Student: The target is molybdenum cofactor biosynthesis protein MoaE, from Alphaproteobacteria.

Target sequence: MIITELKDEPFDPGAVLAPLNRLGGGGAASFVGLVRGDDGLVELLLEHHPDMTLPSMQRLVDEAVQRWSLLGAIVLHRHGPMEPGEAIVAVGTAAAHRHAALESCAFLIDRLKTEATFWKRERFADGRTRWVEPRPSDDEAARRWGAAIAPPGPTL

Starting binder: NKKEKLEEKFEELKKEVLAKYAGNPKKRKFIEKRMEIYFNILIEFYDDFDLETLISILEFMARKFSLF

The predicted pose of the binder on its target:
Amino acid sequence: MIITELKDEPFDPGAVLAPLNRLGGGGAASFVGLVRGDDGLVELLLEHHPDMTLPSMQRLVDEAVQRWSLLGAIVLHRHGPMEPGEAIVAVGTAAAHRHAALESCAFLIDRLKTEATFWKRERFADGRTRWVEPRPSDDEAARRWGAAIAPPGPTL
Amino acid sequence: NKKEKLEEKFEELKKEVLAKYAGNPKKRKFIEKRMEIYFNILIEFYDDFDLETLISILEFMARKFSLF
């Protein structure tokens, strides 16, 4: 079972586990990314390209399935405007053993942050908006997984 | 050929975007790196689209990378 979806409305992040638990593996793992409500943030907008963003996510899921011999993986990712407390992304992985389930889940979260093609805009209570710049810490987290198409690093 | 034309267009757009960040070398470096990541991902799918569509995707990406 391999599911990768873009969501244009609020979704249930718990939906990534129940289908995976039925696959008869020894482990399942999940992670949920949420919109934070600190610093006066009132909206997170995720923009994407409809022809590019879904394939960019699907390639990472397929890589995880192959690398850890997963029994299944589910990625649900929101786009569009969302409010503090809403789920941005939910990742679920199922494997024969817990190590593969946990590692592949971490791999997907780390790699999605840099390789899922989204652009983020924040809006604040005072009316300010800003487009969120790339962060070196996200690149560092993705790099530990040895991305097959890794960009030129800081050393290039 | 299609891949060569796409690479040429990407380099043209990248130069235009990065010129916007000439006064901030650290930001320029991170933007360039992210643009290259996204282009490499697009190249994985280049057979799925015609050249016109691929250029449209690149132009969209360049507009977005100009917002920072």

Tutor: All structures and effects on binding here are a prediction model's plausible guesses, not measurements.

Student: Binder I41, in helix 2, rests against target M52, S56, R59 and E115, and binder F60, in helix 3, against target H48, H49 and W119. What happens to affinity with I41→F/F60→H?

Tutor: Predicted affinity falls sharply. F41 loses target M52 and S56, and H60 loses target H48. Both probably fit less snugly, though their effects can't be separated.

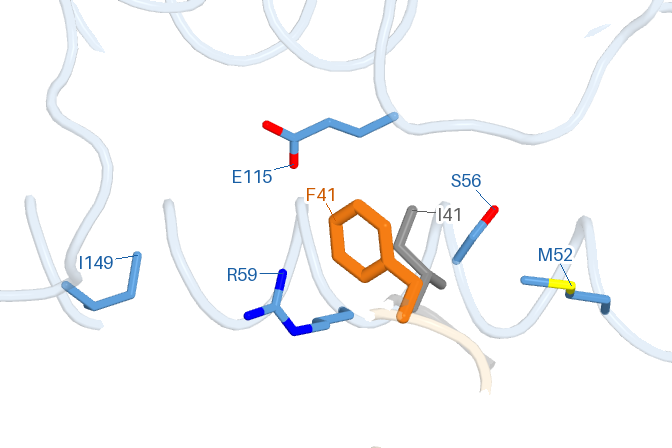
I41→F beside target M52, S56, R59 and E115, with the old side chain gray, the new one orange and target residues blue. Each close-up shows one of several predicted models, with close polar atoms joined by dashes; the description keeps to bonds found in a majority of the models.

Student: Binder R34 touches target T114 and P134 and pairs with D139, while binder K26 and S56 have no steady partners. Suppose K26→R/R34→H/S56→D were introduced. What would happen to binding?

Tutor: It would likely improve, making this the best design so far. R26 grazes target E133, H34 keeps target P134 and hydrogen-bonds to D139, and D56 hydrogen-bonds to target H49. That added bond may help, but no substitution earns individual credit.

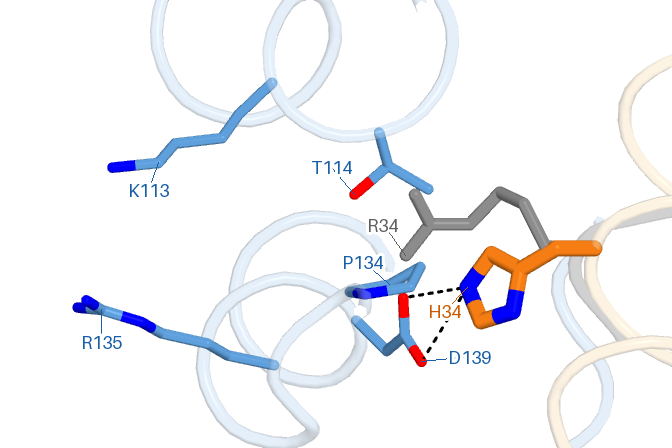
R34→H beside target T114, P134 and D139.

Student: Binder F30 now lies against target E133 and P134, and binder F65 against target W119. What would you expect F30→M/F65→E to do to binding?

Tutor: Probably strengthen it, so both carry forward. M30 keeps the same partners, and E65 hydrogen-bonds to target W119. Flexible methionine may fit better, or glutamate may suit the tryptophan's ring NH.

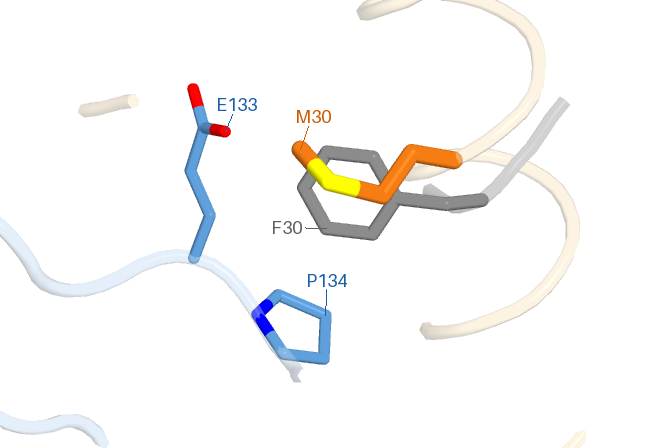
F30→M beside target E133 and P134.

Student: In helix 2, binder Y38 touches target M52, T117 and W119 and hydrogen-bonds to the F118 backbone. Is the Y38→R mutant predicted to bind weaker than the best design so far, or stronger?

Tutor: Weaker, most likely. Arginine keeps the backbone bond but loses target M52, suggesting that the ring's packing matters too.

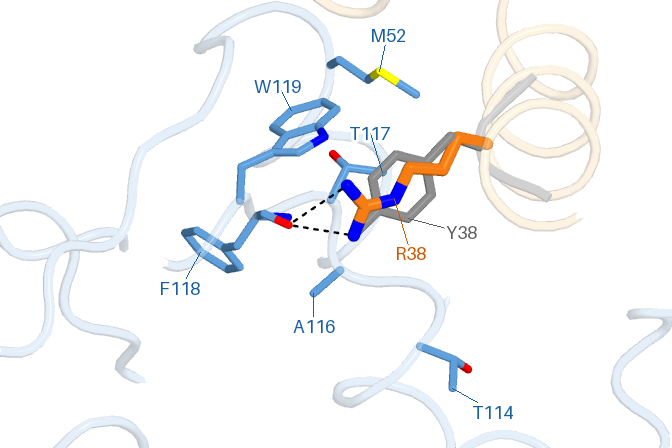
Y38→R beside target M52, T117, F118 and W119.

Student: Binder K15, in helix 1, makes no lasting target contact. Would you expect K15→G to help engagement?

Tutor: No, predicted engagement seems unaffected, and K15 stays. Glycine makes no contact either, consistent with a position away from the interface.

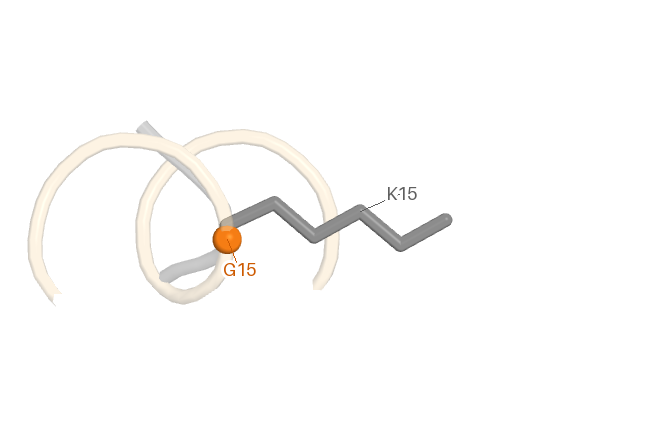
K15→G, with no target residue close enough to draw.

Student: Binder E44 forms a salt bridge with target R59. True or false: with Y38→R/E44→L, which also replaces the ring beside target M52, predicted binding falls below that of the best design so far.

Tutor: True, it is predicted to bind far less well. R38 again loses target M52, and L44 touches target R59 without pairing charges. The drop exceeds that of Y38→R alone, so the salt bridge probably contributes.

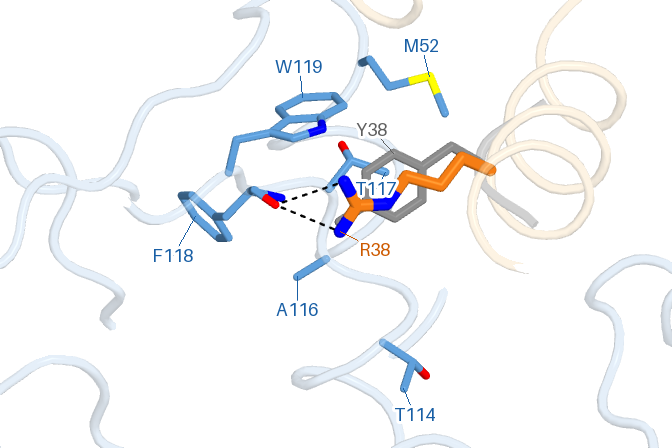
Y38→R amid target M52, T117, F118 and W119.

Student: Binder Y38, F60 and K64 all touch target W119, and K64 pairs with target E47. What happens to affinity with Y38→L/F60→N/K64→W?

Tutor: Modelled affinity falls steeply, and the binder sits differently. L38 and W64 reach target W119 and W131, N60 keeps only target H49, and the salt bridge disappears. Rebuilding so much around one tryptophan probably undermines the original fit.

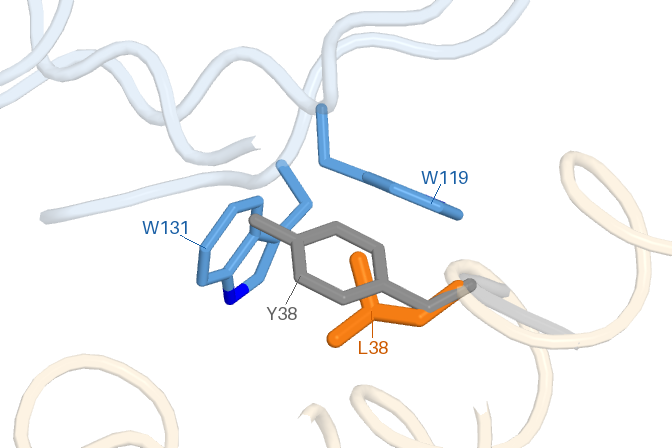
Y38→L near target W119 and W131, with the old binder laid onto the mutant's pose.

Student: Binder R26 and K33 now pair with target E133 and D139, respectively, and binder M30 touches target E133 and P134. Suppose R26→K/M30→F/K33→G were introduced. How would binding respond?

Tutor: It would probably weaken greatly. Both salt bridges vanish, and F30 moves to target P136. Glycine may also loosen helix 2.

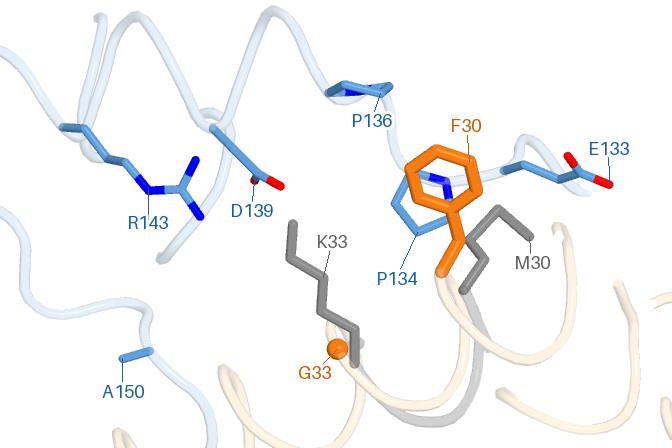
M30→F/K33→G near target E133, P134, P136 and D139.

Student: What would you expect from M30→Y alone, at that same contact with target E133 and P134?

Tutor: Weaker binding is expected. Tyrosine also trades those partners for target P136, and binder F68 loses target W119. A flexible chain seems to suit this spot better than either ring.

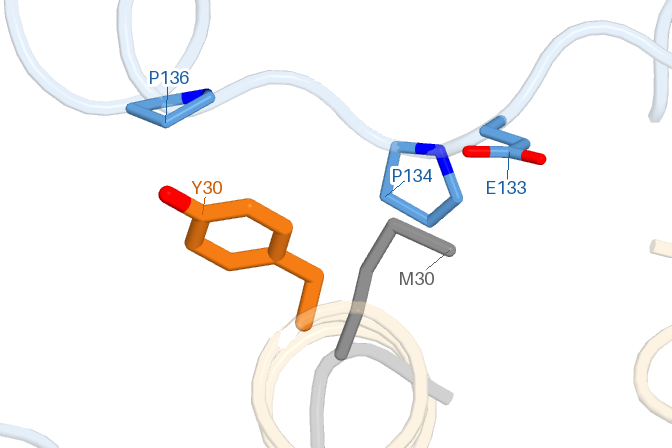
M30→Y near target E133, P134 and P136.

Student: Y38→K/E44→Y replaces the binder's partners for the target F118 backbone and R59. Would this mutant be expected to bind weaker or stronger?

Tutor: Much weaker, most likely. K38 retains only target W119, and Y44 touches target R59 without a salt bridge. Losing both packing and polar anchors is the likely cost.

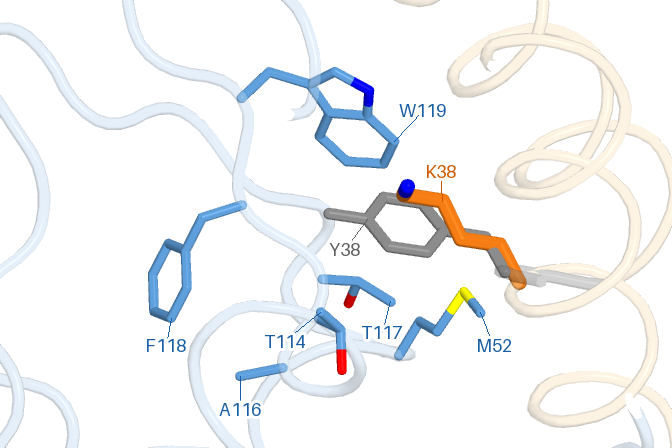
Y38→K beside target M52, T117, F118 and W119.

Student: Binder I37, in helix 2, just brushes target D139. Would you expect I37→K to help engagement?

Tutor: Yes, it is predicted to help, and this becomes the best design so far. K37 hydrogen-bonds to target T114, at both side chain and backbone, and takes over the D139 salt bridge from binder K33. K33 also no longer sits near the like charge of target R143. Lysine's long, charged arm apparently suits this polar spot.

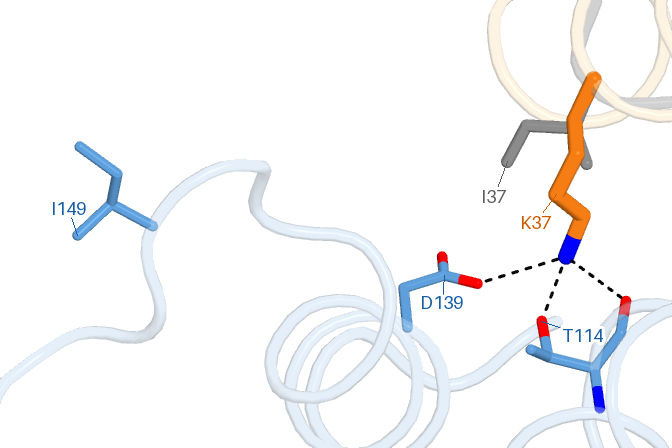
I37→K beside target T114 and D139.

Student: Binder I41 now nestles among target S56, R59, E115 and T117. True or false: with I41→M, the binder no longer matches the best design so far.

Tutor: True, expected binding is much weaker. Methionine keeps only target E115 and T117, while binder K37 and Y38 each lose a hydrogen bond. Isoleucine's branched shape may seat this whole stretch of helix.

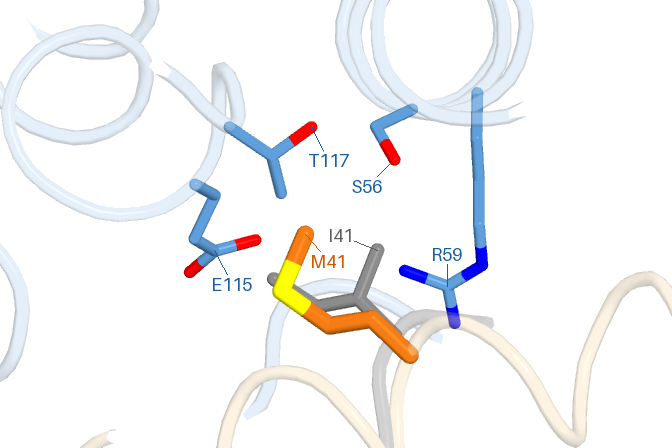
I41→M beside target S56, R59, E115 and T117.

Student: Binder E44, D56 and E65 make polar contacts with target R59, H49 and W119, respectively. What happens to affinity with E44→Q/D56→R/E65→A?

Tutor: Computed affinity drops sharply, and the binder shifts. Q44 has a backbone hydrogen bond with target R59 instead of the salt bridge, R56 and A65 lose contact, and both bridges to target E133 break. Together, the acidic side chains probably help position the binder.

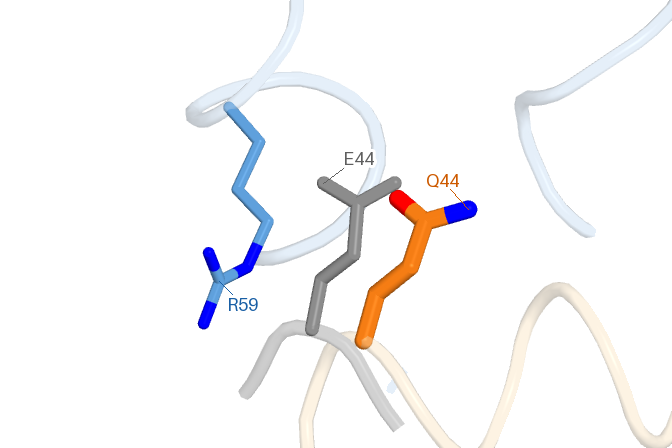
E44→Q beside target R59.

Student: The binder's terminal F68 touches target W119 and W131 through P134. Suppose E44→Y/D56→S/F68→W were introduced, also changing the partners of target R59 and H49. What would happen to binding?

Tutor: It would probably weaken. Y44 touches target R59 and P152 but forms no salt bridge, binder S56 loses target H49, and W68 loses target W119. Any of these losses could be responsible.

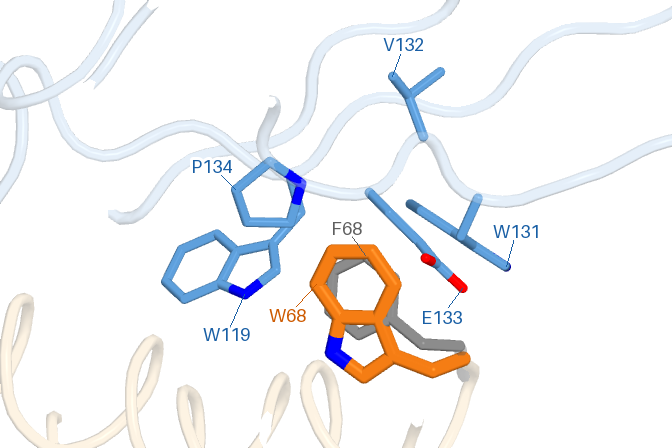
F68→W beside target W119, W131, V132, E133 and P134.

Student: Binder R26 pairs with target E133, and binder F45, in helix 2, covers target M52, P55 and S56. What would you expect R26→M/F45→A to do to binding?

Tutor: Probably weaken it a great deal. M26 has no steady partner, and A45 touches only target R59. Alanine is presumably too small to cover the ring's largely nonpolar patch.

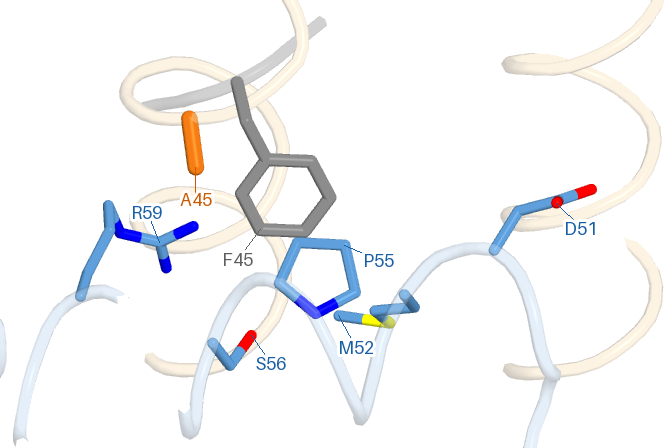
F45→A near target M52, P55, S56 and R59.

Student: Binder K37 bonds with target T114 and D139, and binder L67, in helix 3, leans on target W131. Is the K37→Q/L67→F mutant predicted to bind weaker or stronger?

Tutor: Weaker, most likely. F67 keeps target W131, but Q37 only grazes target D139, which pairs with binder K33 again. Losing K37's bonds is the likelier cause, though this mutant doesn't isolate it.

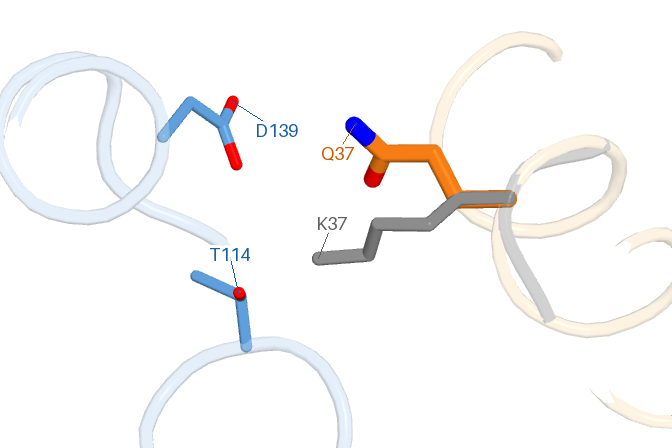
K37→Q beside target T114 and D139.

Student: Would you expect R26→H, at the salt bridge with target E133, to help engagement?

Tutor: No, modelled engagement seems unchanged, so R26 stays. Histidine makes no steady contact, suggesting that the bridge is dispensable and that F45→A drives the loss in R26→M/F45→A.

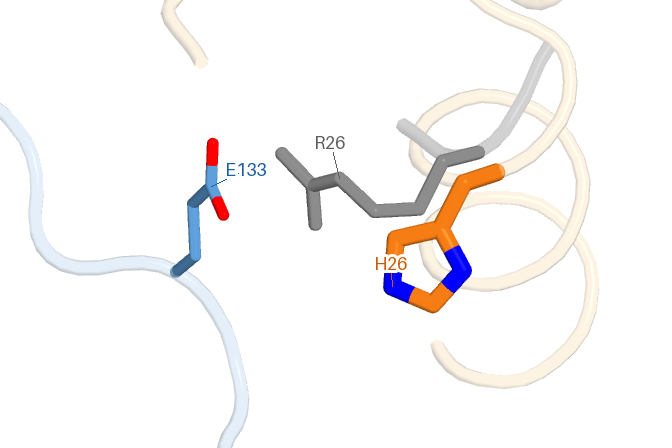
R26→H near target E133.

Student: True or false: with I41→L, facing target S56, R59, E115 and T117, predicted binding falls below that of the best design so far.

Tutor: True, it is expected to bind less well. Leucine keeps only target E115, and binder K37 loses a hydrogen bond to target T114. Leucine matches isoleucine in size, so shape probably makes the difference.

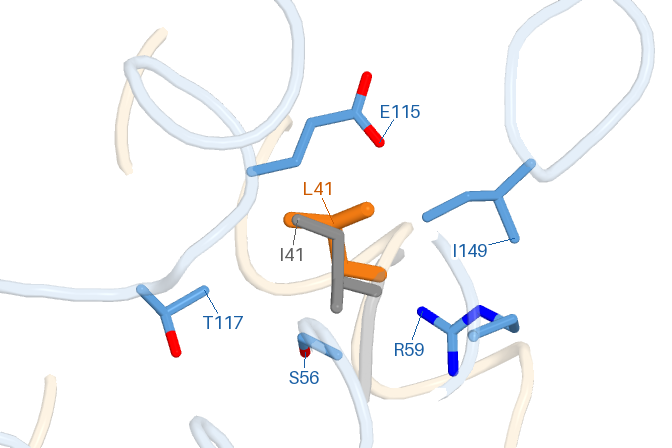
I41→L beside target S56, R59, E115 and T117.

Student: Which design is best overall?

Tutor: The one carrying K26→R/F30→M/R34→H/I37→K/S56→D/F65→E. It has a confidently modelled interface and is predicted to bind far better than the start.

Its sequence is: NKKEKLEEKFEELKKEVLAKYAGNPRKRKMIEKHMEKYFNILIEFYDDFDLETLIDILEFMARKESLF

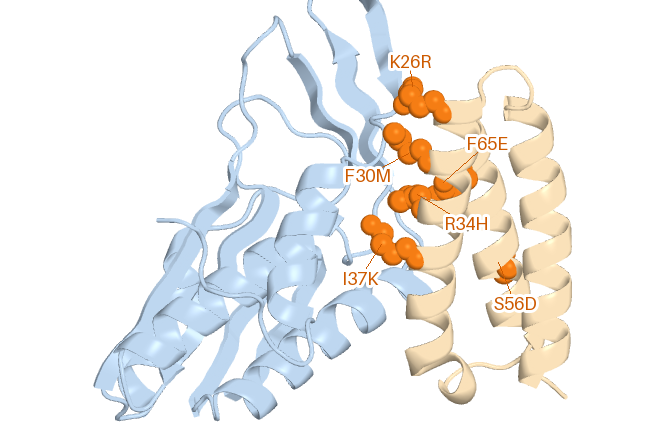
The final complex, with the target pale blue, the binder pale orange and side chains that differ from the start as orange spheres.

Student: What does this target want from a binder?

Tutor: The predictions favor close packing bordered by polar anchors. On binder helix 2, that means aromatic Y38 against target M52, W119 and the F118 backbone, branched I41 against target S56, R59, E115 and T117, and probably bulky F45 over target M52 and P55. Around them, they favor positive K37 for target T114 and D139, negative E44 for target R59, and flexible M30 for target E133 and P134.

From helix 3 onward, binder F60, M61, K64 and F68 surround target W119, while binder D56 and E65 hydrogen-bond to target H49 and W119, though none of these is tested alone.

The predictions argue against rings at binder position 30, replacing Y38, reshaping I41, shrinking F45 or removing E44's charge. Binder positions 15 and 26 appear more forgiving.